# Designing a minibinder against a bacterial PPC domain

The target is a bacterial PPC domain-containing protein, and the sequence used here may be just one domain of it. The binder is a 69-residue helical minibinder.

Target sequence: MNHITYDNKIMLRVDRGEYINKTILDVANFYNLKFGWINGLGAIMDPELGYYDLENKEYIKKKMTGEFELTSFVGNITLKDGNLFVHSHITFSDINFNAYGGHLFDCKIAVAGEFIIFKSPIEIDRIYDDEVGLYTWSCDID

Starting binder: QLSTAQRLLLSAAKSAVRTGDRAERQIVLERMQARKDGKLGFDDDADPERAAALYQRIDRMLDEKFGNQ

Backbone model:
């Protein structure tokens, strides 16, 4: 990986064989970030995807083998149980330009990944929400 | 070959030099010292001489940009 900081932004290149969410988390911990919003693109391999089944309150998981164009990565960095946590969704395409997507558990970069992190000193805690069965943002922090 | 943690440290040092950011310089120095002390529980490199050479390289980079102490 390689990166540069400027103002409230981190420009991040993730290299072939490195994991996206893990690399972002490593950067977030290195700088002791509080909050970040992330956009990115590149080429990925072997993404592990999730679809949240609200009826059963669990993720349907799928690992897709192969290399893909990462056409959109959207994520954020927040706190969960006092620890930095990366939440991300992706869209990506195969050689035939079929589009796929979902919640991203993680995946490797196949060629290069280019990301920008917009950081902020504000803290948002994720708190367990019994109604949906997930840790969601708590914006009622006093 | 540098580890992930060593590449991150070097990348941060290069960023501090490029931007002239003294706050980032201080973070790099603190993270490098923590690795030297083993306090952060990061990888002991299979090649301690390479790790020492990396830290010396970073010290030279920062001193050249921000002044020799």
């Amino acid at each position: 990986m390689n990166h540069i900081t400027y103002d409230n932004k981190i420009m991040l290149r993730v290299d072939r064989g490195e994991y996206i969410n893990k690399t972002i988390l490593d950067v977030a911990n290195f700088y002791n970030l509080k909050f970040g919003w992330i956009n990115g693109l590149g080429a990925i391999m072997d993404p592990e995807l999730g679809y949240y089944d609200l009826e059963n309150k669990e993720y349907i998981k799928k690992k897709m083998t192969g290399e893909f164009e990462l056409t959109s990565f959207v994520g954020n960095i927040t706190l969960k149980d006092g620890n930095l946590f990366v939440h991300s969704h992706i869209t990506f395409s195969d050689i035939n330009f079929n589009a796929y997507g979902g919640h991203l558990f993680d995946c490797k970069i196949a060629v290069a990944g280019e990301f920008i992190i917009f950081k902020s000193p504000i803290e948002i805690d994720r708190i367990y929400d019994d109604e949906v069965g997930l840790y969601t943002w708590s914006c009622d922090i006093d | 070959q540098l580890s992930t943690a060593q590449r991150l440290l070097l990348s941060a040092a290069k960023s501090a030099v490029r931007t002239g950011d003294r706050a980032e310089r201080q973070i790099v120095l603190e993270r490098m010292q923590a690795r030297k002390d083993g306090k952060l529980g990061f990888d002991d490199d299979a090649d301690p001489e390479r790790a020492a050479a990396l830290y010396q390289r970073i010290d030279r980079m920062l001193d050249e940009k921000f002044g020799n102490q």

The site spans the target's N-terminal strand, M1 to T5, and a helix carrying K22, D26, V27, N29, F30 and Y31, followed by N32 in a loop. The binder initially meets it with two helices. Nothing here is measured in a lab: the structures and the effect of every change are computed predictions. Each round alters the best design so far, called the reference.

Round 1. R18K replaces an arginine in the binder's first helix that rests against target I4. The variant scores about level with the reference, so it is not kept. Lysine makes the same contact, which probably depends on the hydrocarbon stem that both side chains offer more than on the charged tip.

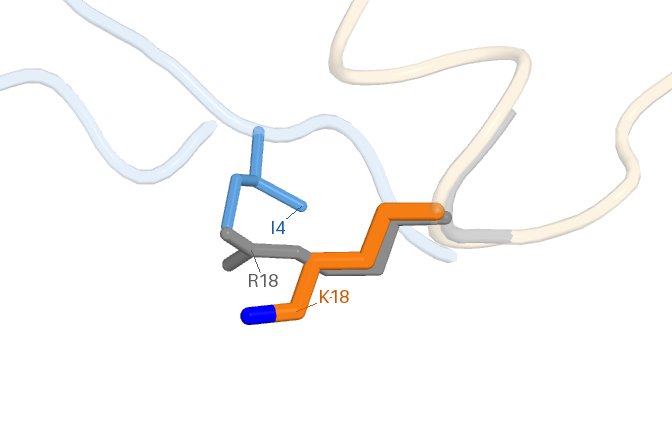
R18K beside target I4, with the old side chain in gray, the new one in orange and target residues in blue. The close-ups each come from a single predicted structure, whose polar contacts are dashed; a bond that most other predictions lack is treated as absent in the text.

Round 2. S15Q lengthens a first-helix serine that touches target I4 and hydrogen bonds to the backbone of target T5. Predicted binding is weaker, and the serine stays. Glutamine keeps those contacts and adds packing and a hydrogen bond with T5. However, binder R18 and T19 lose I4, and binder E24 loses its bond to target Y31. The longer side chain seems to make its own contacts at its neighbors' expense.

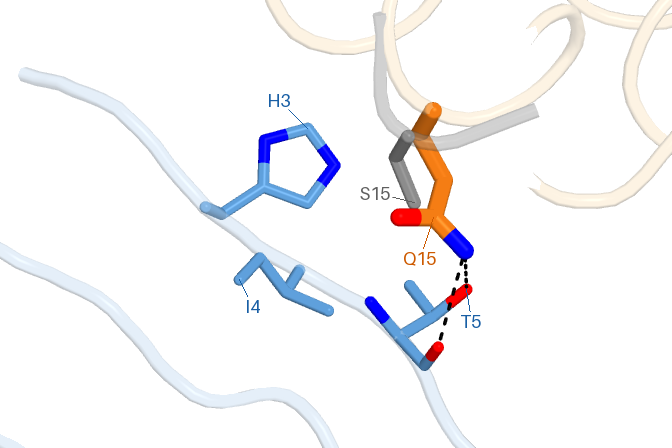
S15Q with target H3, I4 and T5.

Round 3. L8K+R18F alters two first-helix positions: L8 lies against target M1, D26, V27 and F30, and R18 against target I4. The pair scores far below the reference, with no reliable model of the complex. Placing a charge in the largely nonpolar patch around position 8 is a plausible cause, though the phenylalanine may contribute too.

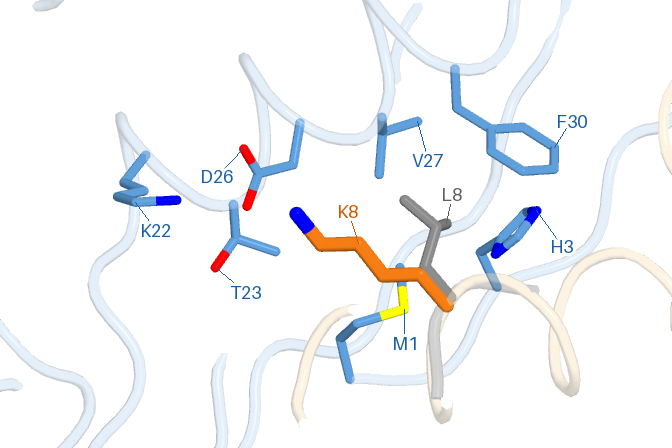
L8K overlaid on the reference pose, with target M1, H3, K22, T23, D26, V27 and F30.

Round 4. E24R reverses a charge on the binder's second helix, where glutamate hydrogen bonds to target T5 and Y31 and also leans on the Y31 ring. Predicted binding becomes much weaker, and the binder can no longer be placed with confidence. This single substitution is enough, perhaps because a long, positive side chain fits poorly beside the target's strand.

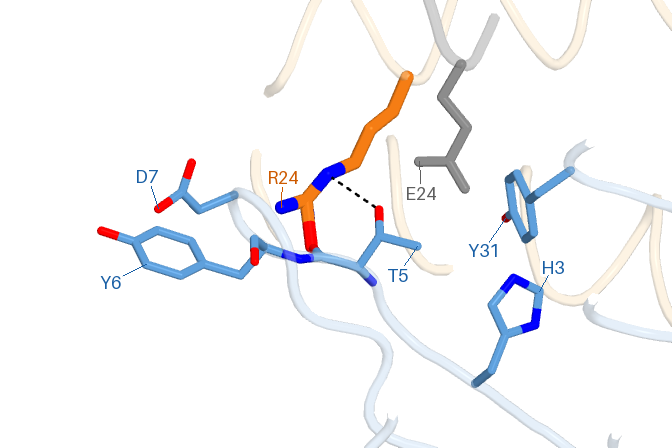
E24R with target H3, T5, Y6, D7 and Y31.

Round 5. L8I+R35L swaps the leucine facing target M1, D26, V27 and F30 for its isomer, and replaces a second-helix arginine with no lasting target contact. The variant scores above the reference and takes its place. I8 keeps D26, V27 and F30 but lets go of M1, while L35 makes no steady contact. Binder T4 and F42 now reach target D26, and binder L40 reaches F30. In exchange, binder R7 loses its salt bridge to target E18, A12 eases off F30, and T19 leaves I4. The binder appears to settle toward the target's helix and bring its loop into play, though neither substitution can be credited alone.

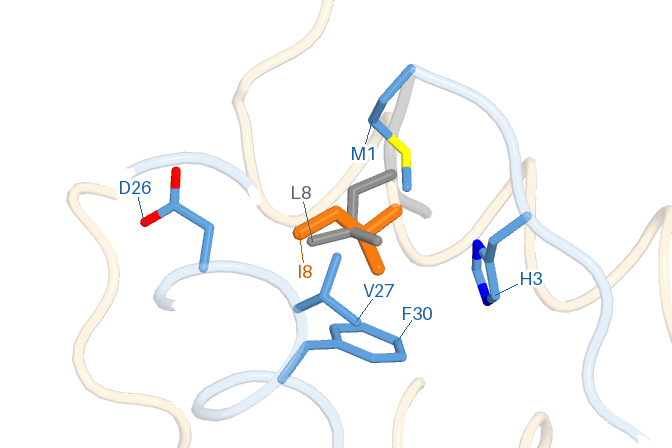
L8I with target M1, H3, D26, V27 and F30.

Round 6. A12N+L40A changes a first-helix alanine that just grazes target H3, F30 and Y31, and a loop leucine that sits against F30. The result falls far below the reference and yields no trustworthy pose. Asparagine may crowd a tight space with a polar group, while alanine at 40 probably leaves part of the F30 ring uncovered.

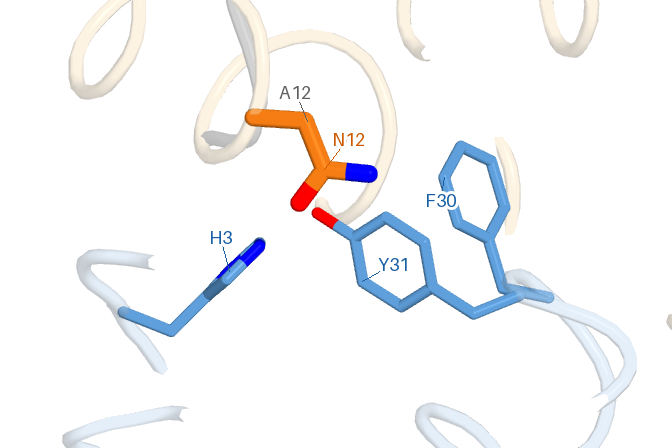
A12N overlaid on the reference pose, with target H3, F30 and Y31.

Round 7. L9I+R18V+R31Y+L40M changes three binder residues that touch target F30, along with R18, which touches target I4. R31, in the second helix, also hydrogen bonds to the F30 backbone. Predicted binding is far weaker, and the binder's placement is uncertain. Reshaping several sides of the F30 pocket at once may spoil its fit, but no one substitution can be singled out.

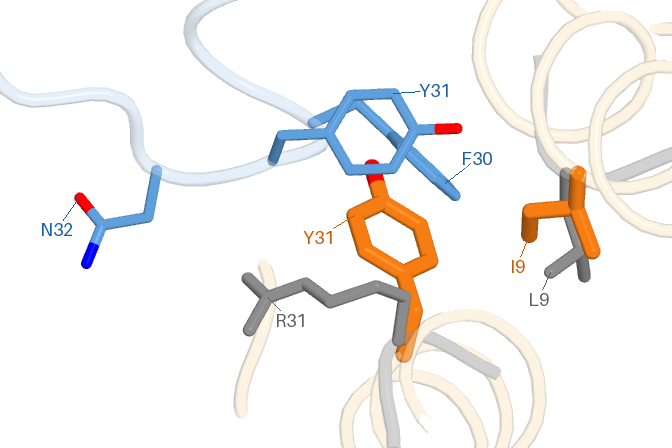
R31Y and L9I overlaid on the reference pose, with target F30, Y31 and N32.

Round 8. A5G removes a methyl group from the binder's first helix, at a position that only brushes target F30. It scores above the reference and is carried forward. Glycine is likewise barely in contact, but binder A12 returns to F30, while binder F42 gives up a contact with target N29. Glycine usually costs a helix some stability, so the gain may come from letting the partners sit a little closer.

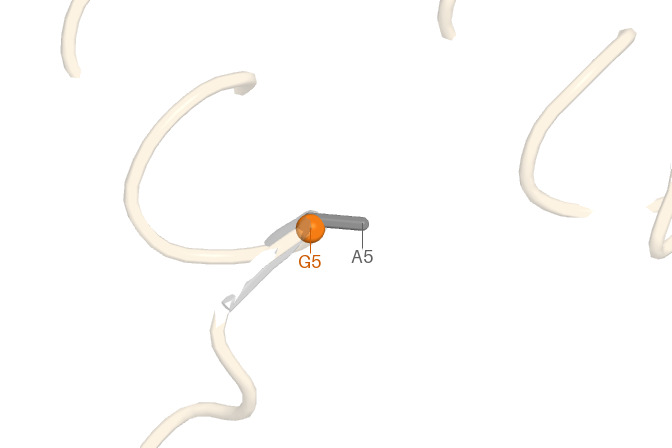
A5G, with no target residue near enough to be drawn.

Round 9. S15N+E24R replaces two binder residues at target T5: the serine bonds to its backbone, and the glutamate bonds to it and packs against it. The pair lands far below the reference. Both new side chains hydrogen bond to T5, N15 touches target I4, and binder I8 reaches target M1. Yet binder A12 loses F30 and R18 loses I4. As in round 2, new bonds to the strand seem not to repay a disturbed fit, and round 4 suggests that the arginine could account for much of the drop.

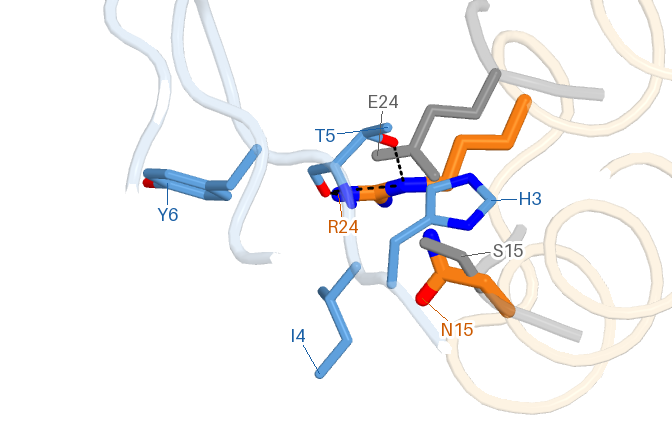
S15N and E24R with target H3, I4, T5 and Y6.

Round 10. I8D+S15W+R31I+F42L reaches across the interface. Binder I8 touches target D26, V27 and F30, S15 bonds to the T5 backbone, R31 packs and bonds with F30, and F42 in the loop covers D26 and F30. Predicted binding drops sharply, leaving no dependable pose. An aspartate near target D26 could be repelled, tryptophan may be too large at 15, and isoleucine cannot make the side-chain hydrogen bond at 31. Any of these could be responsible.

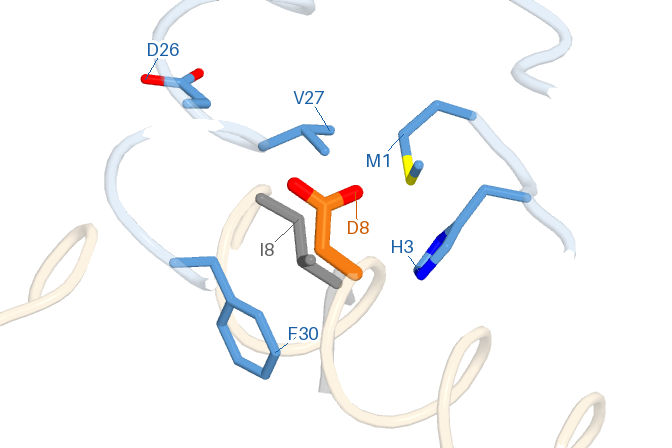
I8D overlaid on the reference pose, with target M1, H3, D26, V27 and F30.

Round 11. I8L+G67D restores leucine at the position facing target D26, V27 and F30, and changes a glycine near the binder's C-terminus that has no steady target contact. The variant scores below the reference and is dropped. L8 regains target M1 and binder S15 touches target I4, while D67 stays out of the interface. The contacts do not explain the decline. Together with round 5, it suggests a preference for isoleucine at 8, although a second substitution is present both times.

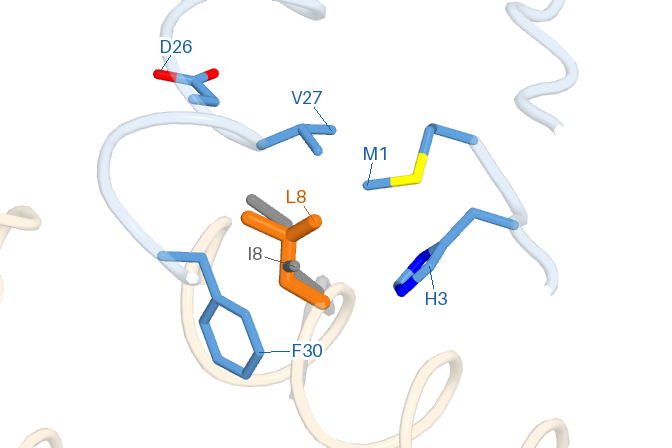
I8L with target M1, H3, D26, V27 and F30.

Round 12. R31K+G41N replaces the arginine that lies on target F30 and bonds to its backbone, plus a loop glycine with no regular target contact. Predicted binding is stronger, making this the new reference. Lysine keeps both interactions, as suits another long hydrocarbon stem ending in a hydrogen-bond donor, and N41 does not engage the target. With contacts unchanged, the source of the gain is unclear.

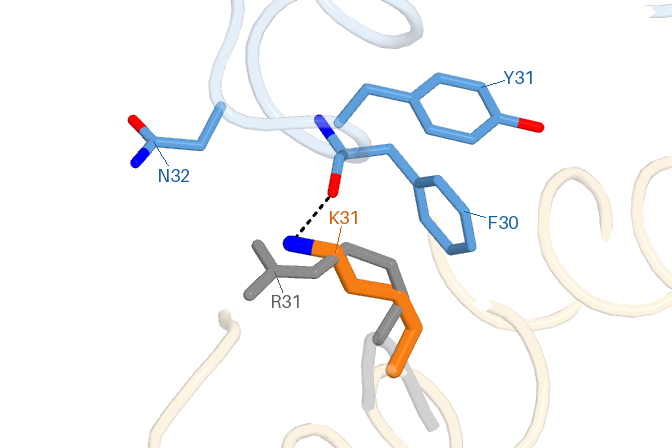
R31K with target F30, Y31 and N32.

Round 13. Q6D+K14R+R18K+E24A changes two first-helix residues with no steady target contact, along with R18 on target I4 and E24, which hydrogen bonds to target T5. The combination scores above the reference, and all four substitutions are kept. D6 and R14 stay clear of the target, K18 retains I4, and A24 only skims T5. Binder D43 gains a salt bridge to target K22, which may help. The glutamate's bond appears dispensable here, so the trouble with E24R more likely comes from what arginine adds than from what is removed.

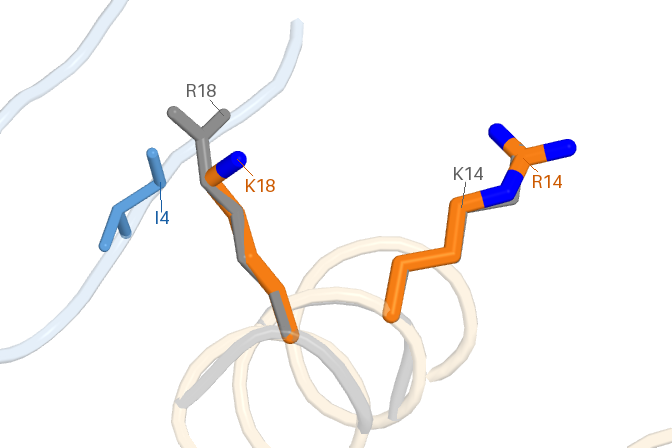
R18K and K14R with target I4.

Round 14. F42A trims the loop phenylalanine that rests on target D26 and F30. Predicted binding is far weaker, so the phenylalanine stays. Alanine makes no steady contact, and the salt bridge from binder D43 to target K22 disappears as well. The ring probably both covers the target's helix and holds the loop where its neighbor can pair with K22.

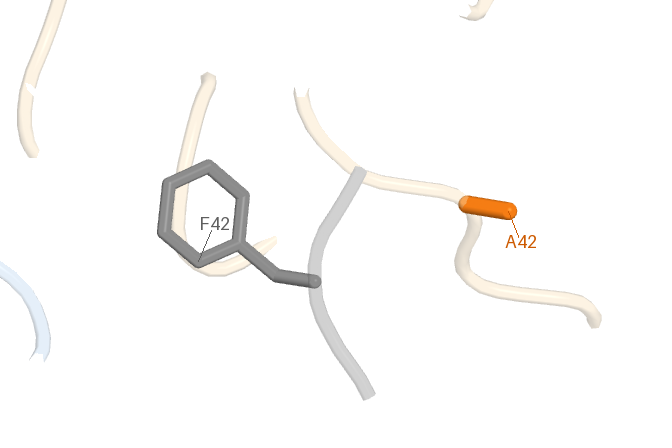
F42A, with the previous binder overlaid on the new pose and no target residue near enough to be drawn.

Round 15. I8Y+S11N+K31L+L40I alters four contacting residues. Binder I8 sits on target D26, V27 and F30, and S11 hydrogen bonds to target N2 and H3, including the H3 backbone. K31 bonds to the F30 backbone and lies along F30 and Y31, while L40 touches F30. The variant ends up far below the reference, without a credible pose. Larger side chains at 8 and 11 may not fit, and leucine at 31 has no donor at its tip, but these effects cannot be separated.

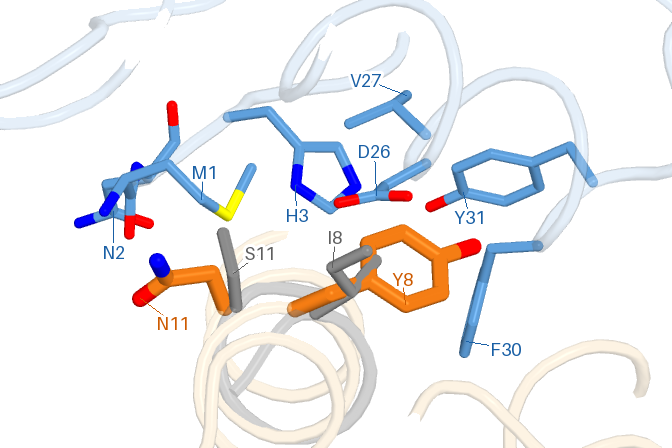
I8Y and S11N overlaid on the reference pose, with target M1, N2, H3, D26, V27, F30 and Y31.

Round 16. T4K+S15Y enlarges the first-helix threonine that touches target D26 and the serine that bonds to the target T5 backbone. The pair scores well below the reference, a large loss. K4 hardly reaches D26 despite their opposite charges, while Y15 keeps the backbone bond and packs against target I4 and T5. Binder A12 loses F30, K18 loses I4, and D43 loses K22. Extra bulk at 15 may again be displacing other contacts, though the lysine could share the blame.

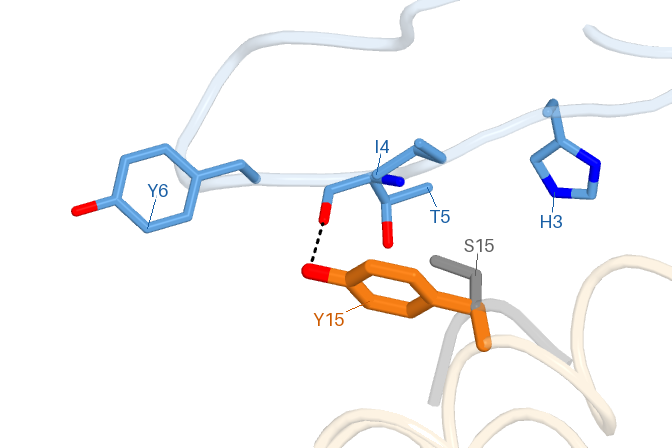
S15Y with target H3, I4, T5 and Y6.

Round 17. L9Y+S11Q+K31M+L35T changes binder L9 on target F30, S11 with its bonds to target N2 and H3, K31 with its hold on F30 and Y31, and L35 at the fringe of F30. Predicted binding is much weaker, and no convincing pose emerges. Tyrosine and glutamine may overfill their spaces, and methionine has lysine's length without its hydrogen-bonding tip. The individual costs are unknown.

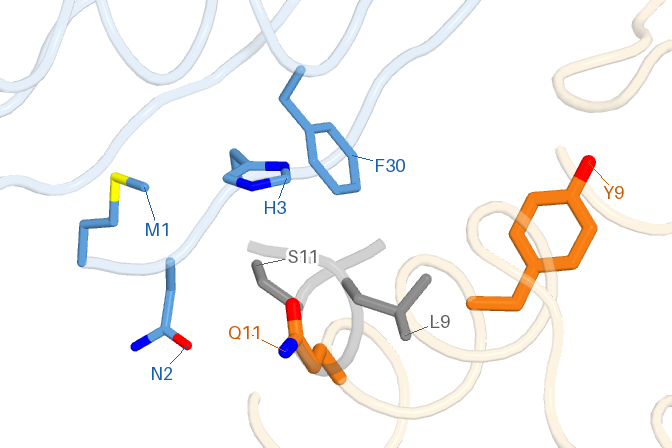
S11Q and L9Y with target M1, N2, H3 and F30.

The best design overall is the reference from round 13, carrying A5G+Q6D+L8I+K14R+R18K+E24A+R31K+R35L+G41N. It scores far above the starting binder, and its interface is predicted with confidence.

Final binder: QLSTGDRILLSAARSAVKTGDRAARQIVLEKMQALKDGKLNFDDDADPERAAALYQRIDRMLDEKFGNQ

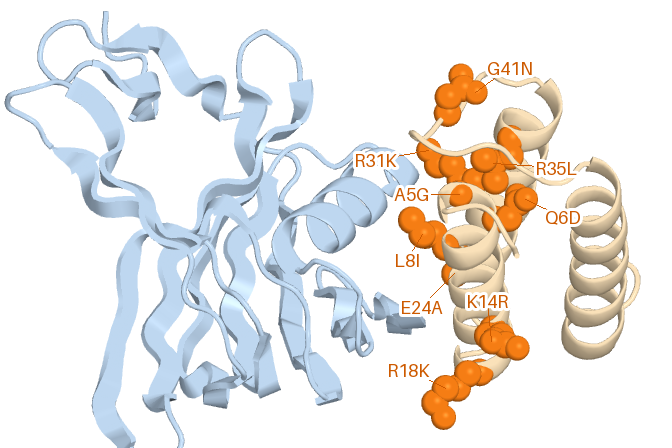
The whole final complex, with the target in pale blue, the binder in pale orange and side chains that differ from the start as orange spheres.

The predictions favor a close, mostly nonpolar pocket around target F30, built from binder I8, L9, A12, L40 and F42. The large ring at 42 has the most direct support, and glycine is preferred to alanine at 5. Position 31 appears to want a long side chain, such as lysine, that can lie along target F30 and Y31 and bond to the F30 backbone. At the edge, binder T4 meets target D26, and D43 pairs with target K22.

Along the target's strand, the predictions favor small hydrogen-bonding residues: binder S11 against N2 and H3, and S15 against the T5 backbone. Either lysine or arginine at 18 can cover target I4, and alanine is acceptable at 24. The clearest things to avoid are arginine at 24, a longer side chain such as glutamine at 15, and trimming F42 to alanine. Charge or aromatic bulk at 8, larger residues at 11 or 12, and losing the donor at 31 also look unfavorable, although those changes appear only in combination with others.